Changing a nanobody against a Providencia nucleotidyltransferase domain protein

The target is a polymerase beta nucleotidyltransferase domain-containing protein from Providencia.

Target sequence: MAIDRQGRITTLAPVEYQAQFKQVIDDAIAHLKLSLNNRLHSIYVYGSVAKGQAVQYRSDLDLCLILTQKLNETEQRQLNEAHSYLEKTHDIVSKIDFDIGILADVIDECNQFSWGYWLKHHCRCVFGDDLSLRFAPFLPSKDIAIAVNGDFVDVLTQYIDELKNTADANKRRLIQRAAARKLLRSTNILHDNNDTSWPESLNEYAERVMALFPECKEQIHYFLQESYQPQDNTNIFISKLEHFILWLNKHYLQQQ

Starting nanobody, numbered sequentially along the chain: EVQLLESGGGEVQPGGSLRLSCAASGFTFGSSYMSWYRQAPGKQREWVSYISTSGRTEYAESVKGRFTISRDNAKNTLYLQMSSLRAEDTAVYYCAKEPSGPGFKALGGAEDVWGQGTLVTVKP

The predicted pose of the binder on its target:
Amino acid sequence: MAIDRQGRITTLAPVEYQAQFKQVIDDAIAHLKLSLNNRLHSIYVYGSVAKGQAVQYRSDLDLCLILTQKLNETEQRQLNEAHSYLEKTHDIVSKIDFDIGILADVIDECNQFSWGYWLKHHCRCVFGDDLSLRFAPFLPSKDIAIAVNGDFVDVLTQYIDELKNTADANKRRLIQRAAARKLLRSTNILHDNNDTSWPESLNEYAERVMALFPECKEQIHYFLQESYQPQDNTNIFISKLEHFILWLNKHYLQQQ
Amino acid sequence: EVQLLESGGGEVQPGGSLRLSCAASGFTFGSSYMSWYRQAPGKQREWVSYISTSGRTEYAESVKGRFTISRDNAKNTLYLQMSSLRAEDTAVYYCAKEPSGPGFKALGGAEDVWGQGTLVTVKP
């Protein structure tokens, strides 16, 4: 469970980084400092590498970059070149993702339940001043669920559009997996503020929504399977996803 | 489907003013960061301005003090008020929906969505 002894959402344990992934992190820090210079405020790792659970040649390196301001054209080109270099140099990771925030936005109080929650509970600082220290651990709440997953209609519809425009079967499987994972996490949008629990794993999200809404069990089992081992039947996946988006949004709006 | 439709471009003399509009549909406009970009002939697209969900604004140095971004969430419309226009402001101007919040890009989601653009020509 993702809850500490005081009922707050847990922070990532300070486990040692796996040695091969530590080398990638250190190289990424060095290149990003050179490429971005004074635009770079801080760097964080999240995902499986941050948890010490990465798998060589399969896991992504997920980095959150906080910048002092929006990049101009030249700075963006330099970032893209650093990204390409790092991916070509480090085949141990399947890709390197940059999740970029602007310092003024990240520290904005209106973003505490999105950026504040994210940095506090999903990220480990590896360079710069750690912005997560500005926040106490959060309590489970609907405000966080909305801030994190309130975008689910927009995001899942974009995945559907990507699937319709992707010819490569391997890429379609990756998109289906990502969409299924986003959908399962997005069921948290139905969080009741009196609920002191907070799902962490995809199974926990699935079990909670099925307990609250037994009528969705078949659909949730389908998406749980697609989240682990996507099928190559994209049209069926799209149809089921469109239907469940409508179901989830209907229940979300009824609670407002 | 996300749709962004820019309007308000045209020809102006140096020092003139224009107001661009961007009608947005197919997403939750009030919950998205919105931006203006521009692309001059023979150049790469460059960022001009953005406005956050709380109304906080940022500007590229080249337009600061001359351009004002604003939004009307009730009408799902983004604006760019341009004044003191110069020849180097000649470009196609694009409205964009920014990726919002942490973790969005890491899941392989869609990048920025762009409109078709509106041409602003400042005569030499």

All structures and binding effects here are model predictions, and experiments might show something different.

The first candidate changes Ser100 in the binder's CDR3, which has no lasting contact with the target. Say whether S100F raises predicted binding.

Result: It doesn't; predicted binding is about flat, and the starting design stays. Phe100 rests against target Lys70 and Ile100, while binder Gly101 gains a backbone hydrogen bond to that isoleucine and binder Phe104 meets target Ser114. Losses elsewhere may cancel these gains, including the bond from binder Tyr33 to target Asn111 and the salt bridge from binder Arg56 to target Asp108.

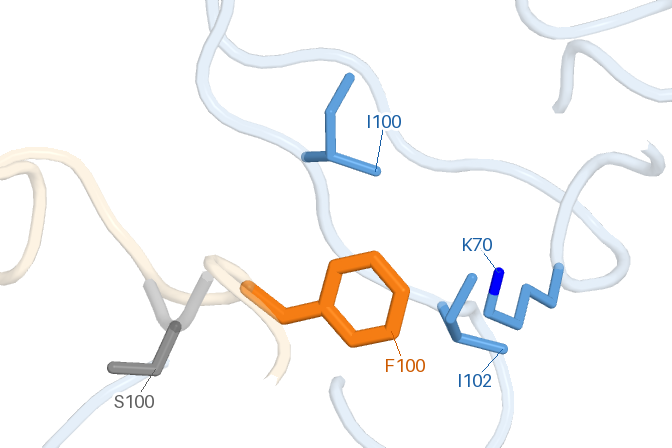
S100F near target Lys70, Ile100 and Ile102, with the old side chain superimposed in gray, the new one in orange and target residues in blue. In every panel, a dashed line is a polar contact in that particular model; some don't hold up in repeat predictions, and the text doesn't count them.

Binder Ser54 in CDR2 hydrogen-bonds to target Asp108 and lies against Cys110, while binder Lys97 in CDR3 grazes target Gln158. Is S54Y+K97R expected to increase affinity for the target?

Result: No; little change is expected, and neither is kept. Tyr54 bonds to target Asp105 and Asn111 and touches Asp108 and Cys110, and Arg97 bonds to target Gln158. Target Asp108, however, loses the serine's hydrogen bond and its salt bridge with binder Arg56, so the exchange may be roughly even.

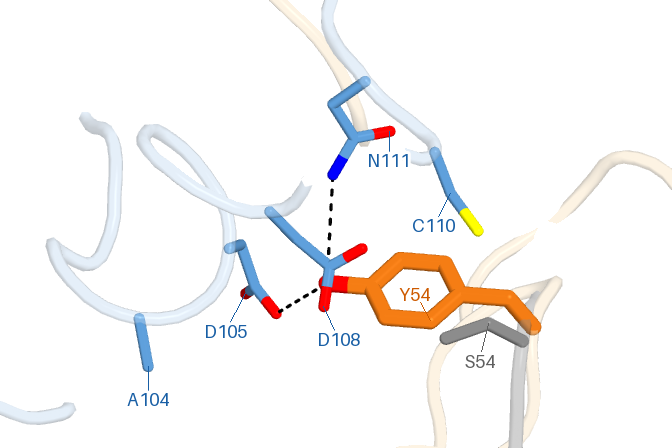
S54Y with target Ala104, Asp105, Asp108, Cys110 and Asn111.

Binder Gly109 in CDR3 makes no consistent contact with the target. How would predicted binding shift if the binder took on G109D?

Result: It would likely weaken greatly, and the change is dropped. The candidate has no reliable bound position, so contacts cannot explain the loss. The loop may need glycine's flexibility, or a new negative charge may be unwelcome near this acidic surface.

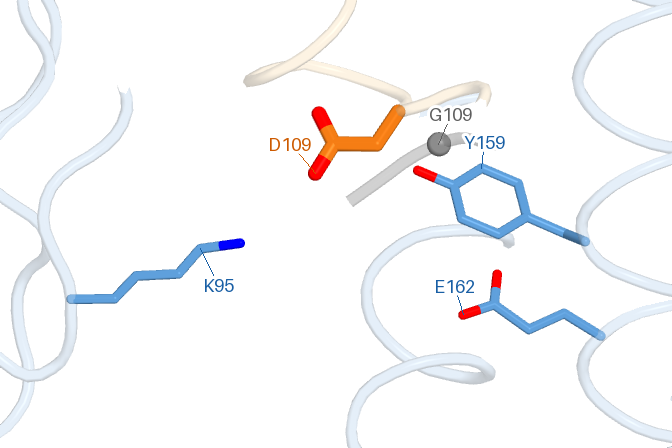
G109D with target Lys95, Tyr159 and Glu162.

Neither Gly26 in the binder's CDR1 nor Asp112 in its CDR3 stays in touch with the target. True or false: G26R+D112N strengthens predicted binding.

Result: True, predicted binding improves, and this becomes the best design so far. Neither new residue makes a lasting contact, but the binder shifts. Its Glu58 now meets target Gln69 and bonds to the backbone of Lys70, while its Tyr33 and Tyr50 stop packing against target Asp105 and its Gln44 leaves target Glu73. Both changes make the binder's charge more positive, which may suit an acidic site, though neither can be credited alone.

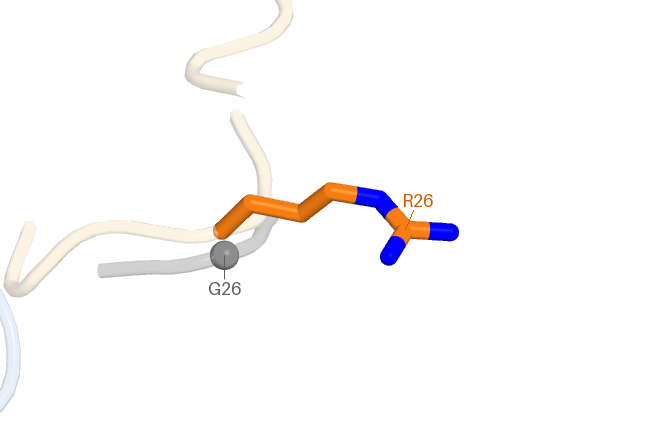
G26R, with no target residue near enough to be drawn.

Binder Gly103 in CDR3 hydrogen-bonds through its backbone to target Asp99. Say whether G103N raises modelled binding.

Result: It doesn't; it lowers it in the model, so glycine stays. Asn103 keeps the same backbone bond, and the contacts leave the decline unexplained.

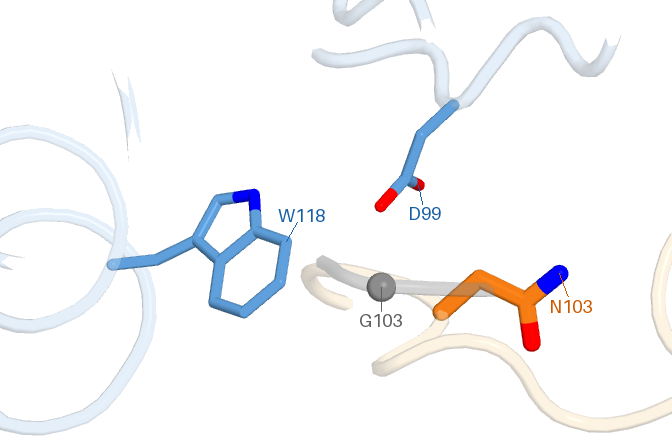
G103N with target Asp99 and Trp118.

Binder Tyr50 in CDR2 lies against target Lys70 and hydrogen-bonds to Asp105, while binder Gly109 in CDR3 has no regular partner. Is Y50Q+G109T expected to increase affinity?

Result: No; a large decrease is expected, and both are discarded. No dependable picture of the complex emerges. Losing the aromatic ring beside the lysine could be responsible, as could restricting the loop, but this pair cannot separate the two.

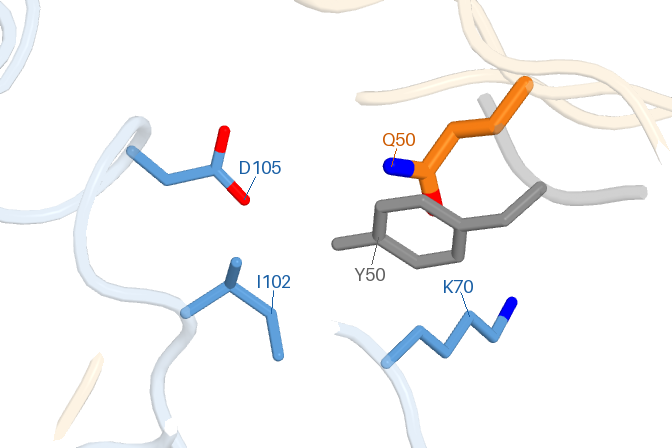
Y50Q with target Lys70, Ile102 and Asp105.

In the binder's CDR3, Glu98 forms a salt bridge with target Lys70, and binder Ala110 has no stable contact. How would computed binding shift with E98Q+A110S?

Result: It would likely weaken sharply, so neither is carried forward. The binder can no longer be placed with certainty. Glutamine has glutamate's size without its charge, which makes the lost salt bridge a plausible cause, although A110S may contribute.

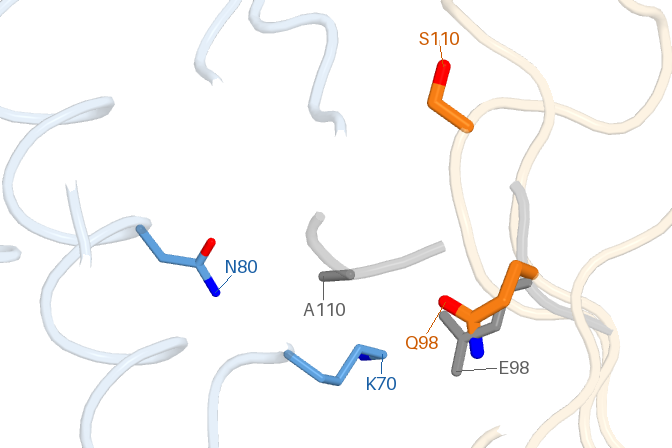
E98Q+A110S in an overlay with target Lys70 and Asn80.

This candidate puts a branched, nonpolar side chain at binder Gly103, the CDR3 residue whose backbone bonds to target Asp99. True or false: G103I strengthens predicted binding.

Result: False; predicted binding is essentially unchanged, and glycine is retained. Ile103 only brushes target Asp99, and the binder moves. Its Tyr33 and Arg56 gain contacts with target Asp105, while its Ser54 loses the bond to target Asp108 and its Glu58 leaves target Gln69 and the Lys70 backbone. These shifts may balance, and they suggest that glycine is not strictly required here.

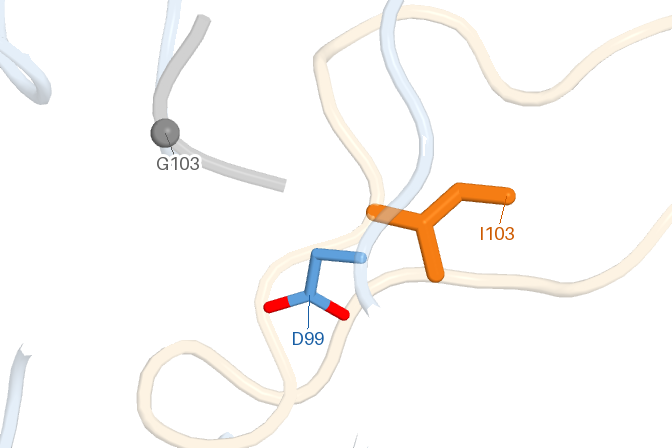
G103I in an overlay with target Asp99.

Binder Ala106 in CDR3 has no persistent contact with the target. Say whether A106S raises predicted binding.

Result: It does, in the prediction, and A106S joins G26R+D112N in the best design so far. Ser106 hydrogen-bonds to target Asp99, and binder Tyr33 again rests against target Asp105. The hydroxyl probably helps by giving the carboxylate a partner while adding very little bulk.

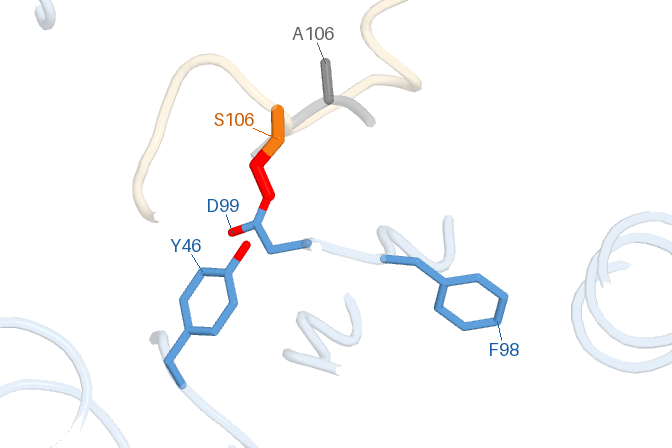
A106S in an overlay with target Tyr46, Phe98 and Asp99.

Binder Arg56 in CDR2 leans on target Ala104 and forms a salt bridge with Asp105. Is R56K expected to increase affinity?

Result: No; a steep decrease is expected, and arginine stays. The candidate finds no convincing position on the target. Since lysine is also positive, charge alone seems insufficient, and arginine's longer reach and flat, hydrogen-bonding tip may matter.

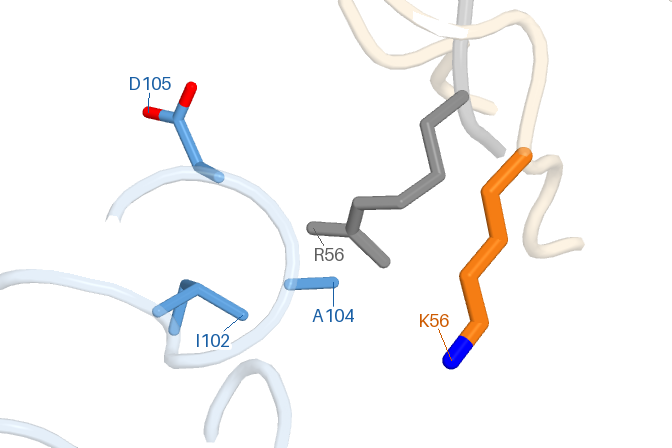
R56K with target Ile102, Ala104 and Asp105.

Binder Thr28 in CDR1 makes a backbone hydrogen bond to target Asp154. How would modelled binding shift if the binder took on T28I?

Result: It would likely become much weaker, and the change is set aside. Ile28 keeps no stable contact with the target. A larger, nonpolar side chain may sit poorly beside the aspartate and hold the backbone away from it.

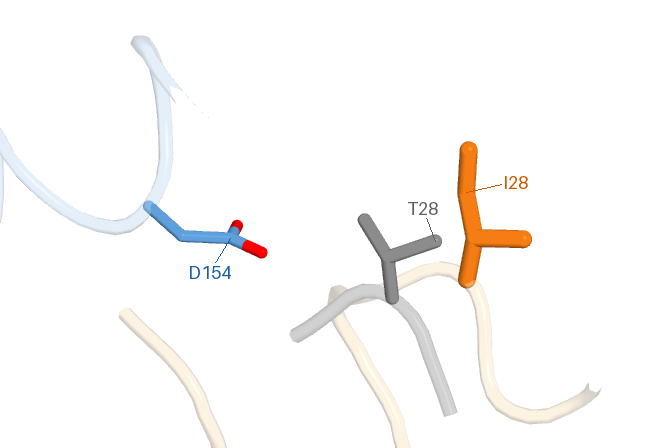
T28I with target Asp154.

Binder Ser52 in CDR2 only just reaches target Asp105, and binder Glu98 in CDR3 pairs its charge with target Lys70. True or false: S52R+E98R strengthens computed binding.

Result: False; computed binding gets far weaker, and both are dropped. The bound arrangement is too uncertain to read. E98R would replace attraction to the lysine with repulsion, and Arg52 might crowd its neighbours, so either could be at fault. Extra positive charge evidently does not help everywhere.

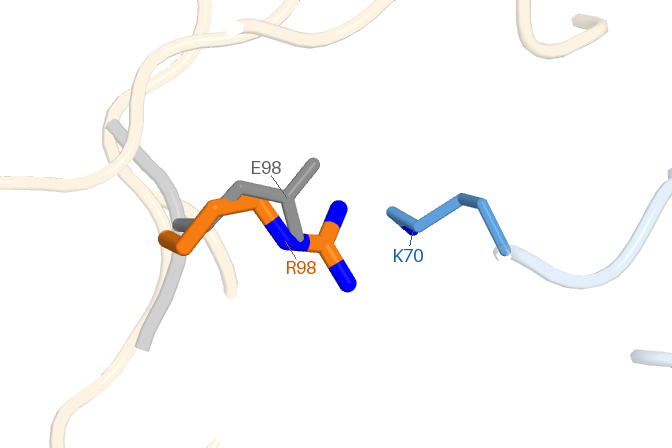
E98R in an overlay with target Lys70.

Binder Glu58 in CDR2 lies along target Gln69 and Lys70 and hydrogen-bonds to the lysine's backbone. Say whether E58L raises predicted binding.

Result: It doesn't; predicted binding falls a long way, and glutamate stays. No trustworthy complex is obtained. Leucine's side chain cannot accept a hydrogen bond, which may leave the target's backbone without a partner.

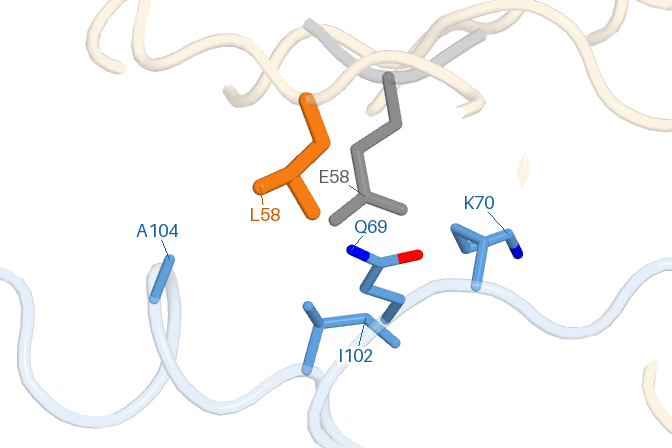
E58L with target Gln69, Lys70, Ile102 and Ala104.

Another candidate shortens the same binder Glu58, beside target Gln69 and Lys70, while preserving its charge. Is E58D expected to increase affinity?

Result: No; a decrease is expected, though a smaller one than with leucine, and the change is not kept. Asp58 makes no lasting contact, and the binder shifts, its Tyr33 gaining a bond to target Asn111. Together, the two replacements suggest that this position needs both glutamate's polar end and its length.

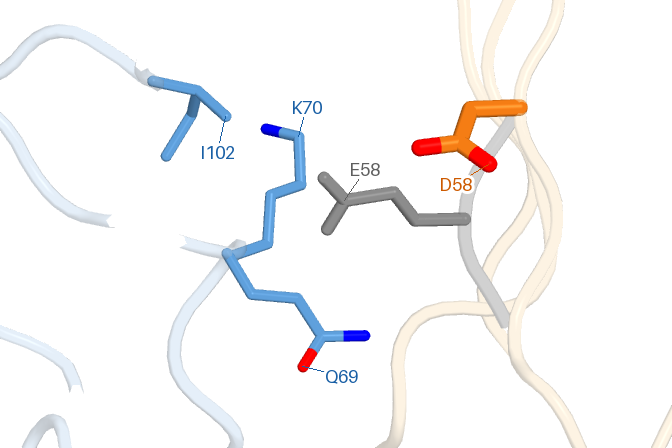
E58D with target Gln69, Lys70 and Ile102.

Binder Tyr50, the CDR2 residue that touches target Lys70 and bonds to Asp105, is now changed alone. How would predicted binding shift with Y50Q?

Result: It would likely weaken severely, so tyrosine remains. Again the binder has no reliable placement, showing that Y50Q can do this damage without G109T. Glutamine can form hydrogen bonds, but it probably cannot match the ring's reach or its broad surface against the lysine.

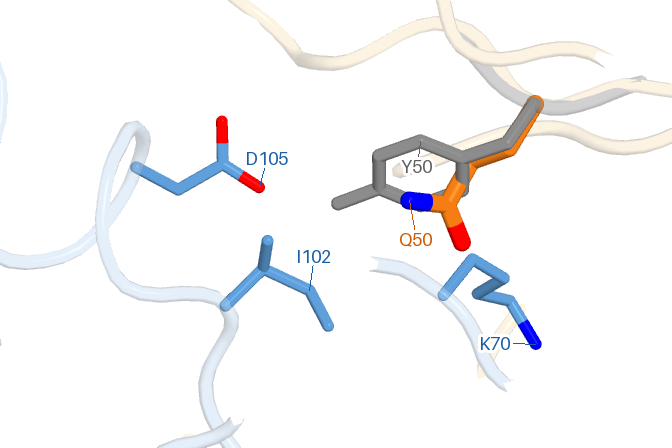
Y50Q in an overlay with target Lys70, Ile102 and Asp105.

Binder Ser100 in CDR3 still lacks a regular target contact in the best design so far, which carries G26R+A106S+D112N. True or false: S100F strengthens the predicted binding of this design.

Result: True, predicted binding improves greatly, and the change is kept. Phe100 nestles against target Lys70, Ile100 and Ile102, probably covering a nonpolar patch that serine cannot fill. New hydrogen bonds join the backbone of binder Arg26 to target Gln158, binder Tyr33 to target Trp115, and binder framework residue Tyr37 to target Lys70. The same change made little difference in the starting design, so the intervening changes may have positioned the binder to benefit from the ring.

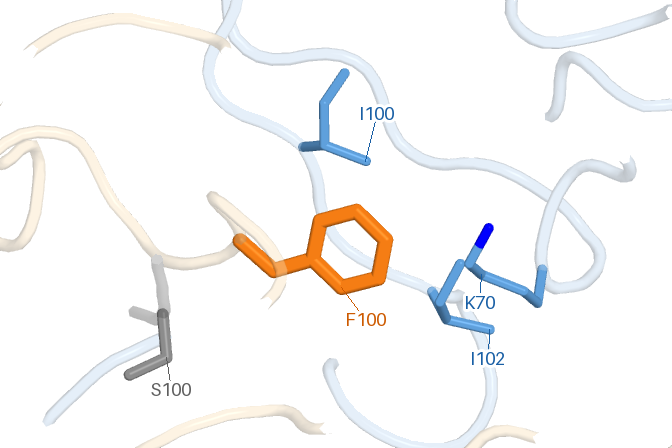
S100F with target Lys70, Ile100 and Ile102.

Binder Phe27 in CDR1 lightly touches target Asp154 and Gln158. Say whether F27Y raises modelled binding.

Result: It doesn't; modelled binding drops, and phenylalanine stays. Tyr27 sits more firmly against target Gln158, but that glutamine loses its bond to the backbone of binder Arg26. The added contact may be worth less than the bond it displaces.

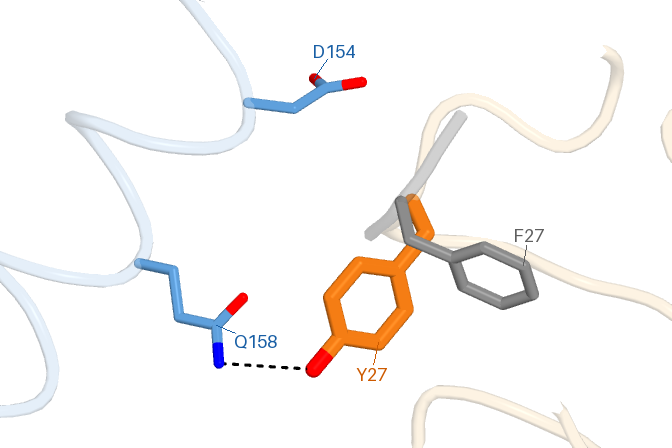
F27Y with target Asp154 and Gln158.

The best design overall carries G26R+S100F+A106S+D112N and is predicted to bind far better than the starting nanobody.

Final sequence: EVQLLESGGGEVQPGGSLRLSCAASRFTFGSSYMSWYRQAPGKQREWVSYISTSGRTEYAESVKGRFTISRDNAKNTLYLQMSSLRAEDTAVYYCAKEPFGPGFKSLGGAENVWGQGTLVTVKP

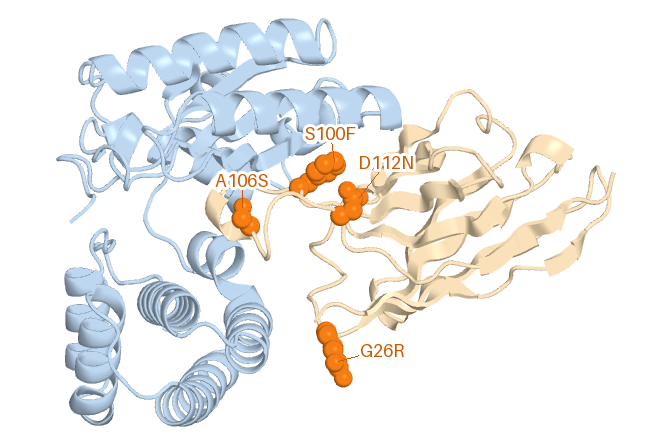
The whole final complex, with the target in pale blue, the binder in pale orange and the side chains of G26R+S100F+A106S+D112N as orange spheres.

What does this target want from a binder? The predictions favor surrounding target Lys70 with aromatic and acidic side chains. On the binder, that means Trp47 and Tyr50 against the lysine, Glu98 pairing with its charge, and Glu58 reaching its backbone. Binder Phe100 extends this cluster over target Ile100 and Ile102, although it pays off only in the design that already carries the other retained changes.

The predictions also favor well-fitted polar partners for the target's aspartates: binder Arg56 for target Asp105, a small hydroxyl at binder position 106 for target Asp99, and binder Thr28 for target Asp154. In the final model, binder Pro102 and Phe104 add nonpolar contact around target Trp118, though neither is tested by a change. G26R+D112N helps as a pair, possibly through overall charge.

The predictions argue against nonpolar replacements at binder positions 28 and 58, removing the ring at 50, and introducing asparagine at 103 or aspartate at 109. Giving up the negative charge at 98 also looks risky, though it is tried only alongside other changes. Even conservative swaps call for care, since R56K, E58D and F27Y all lower predicted binding.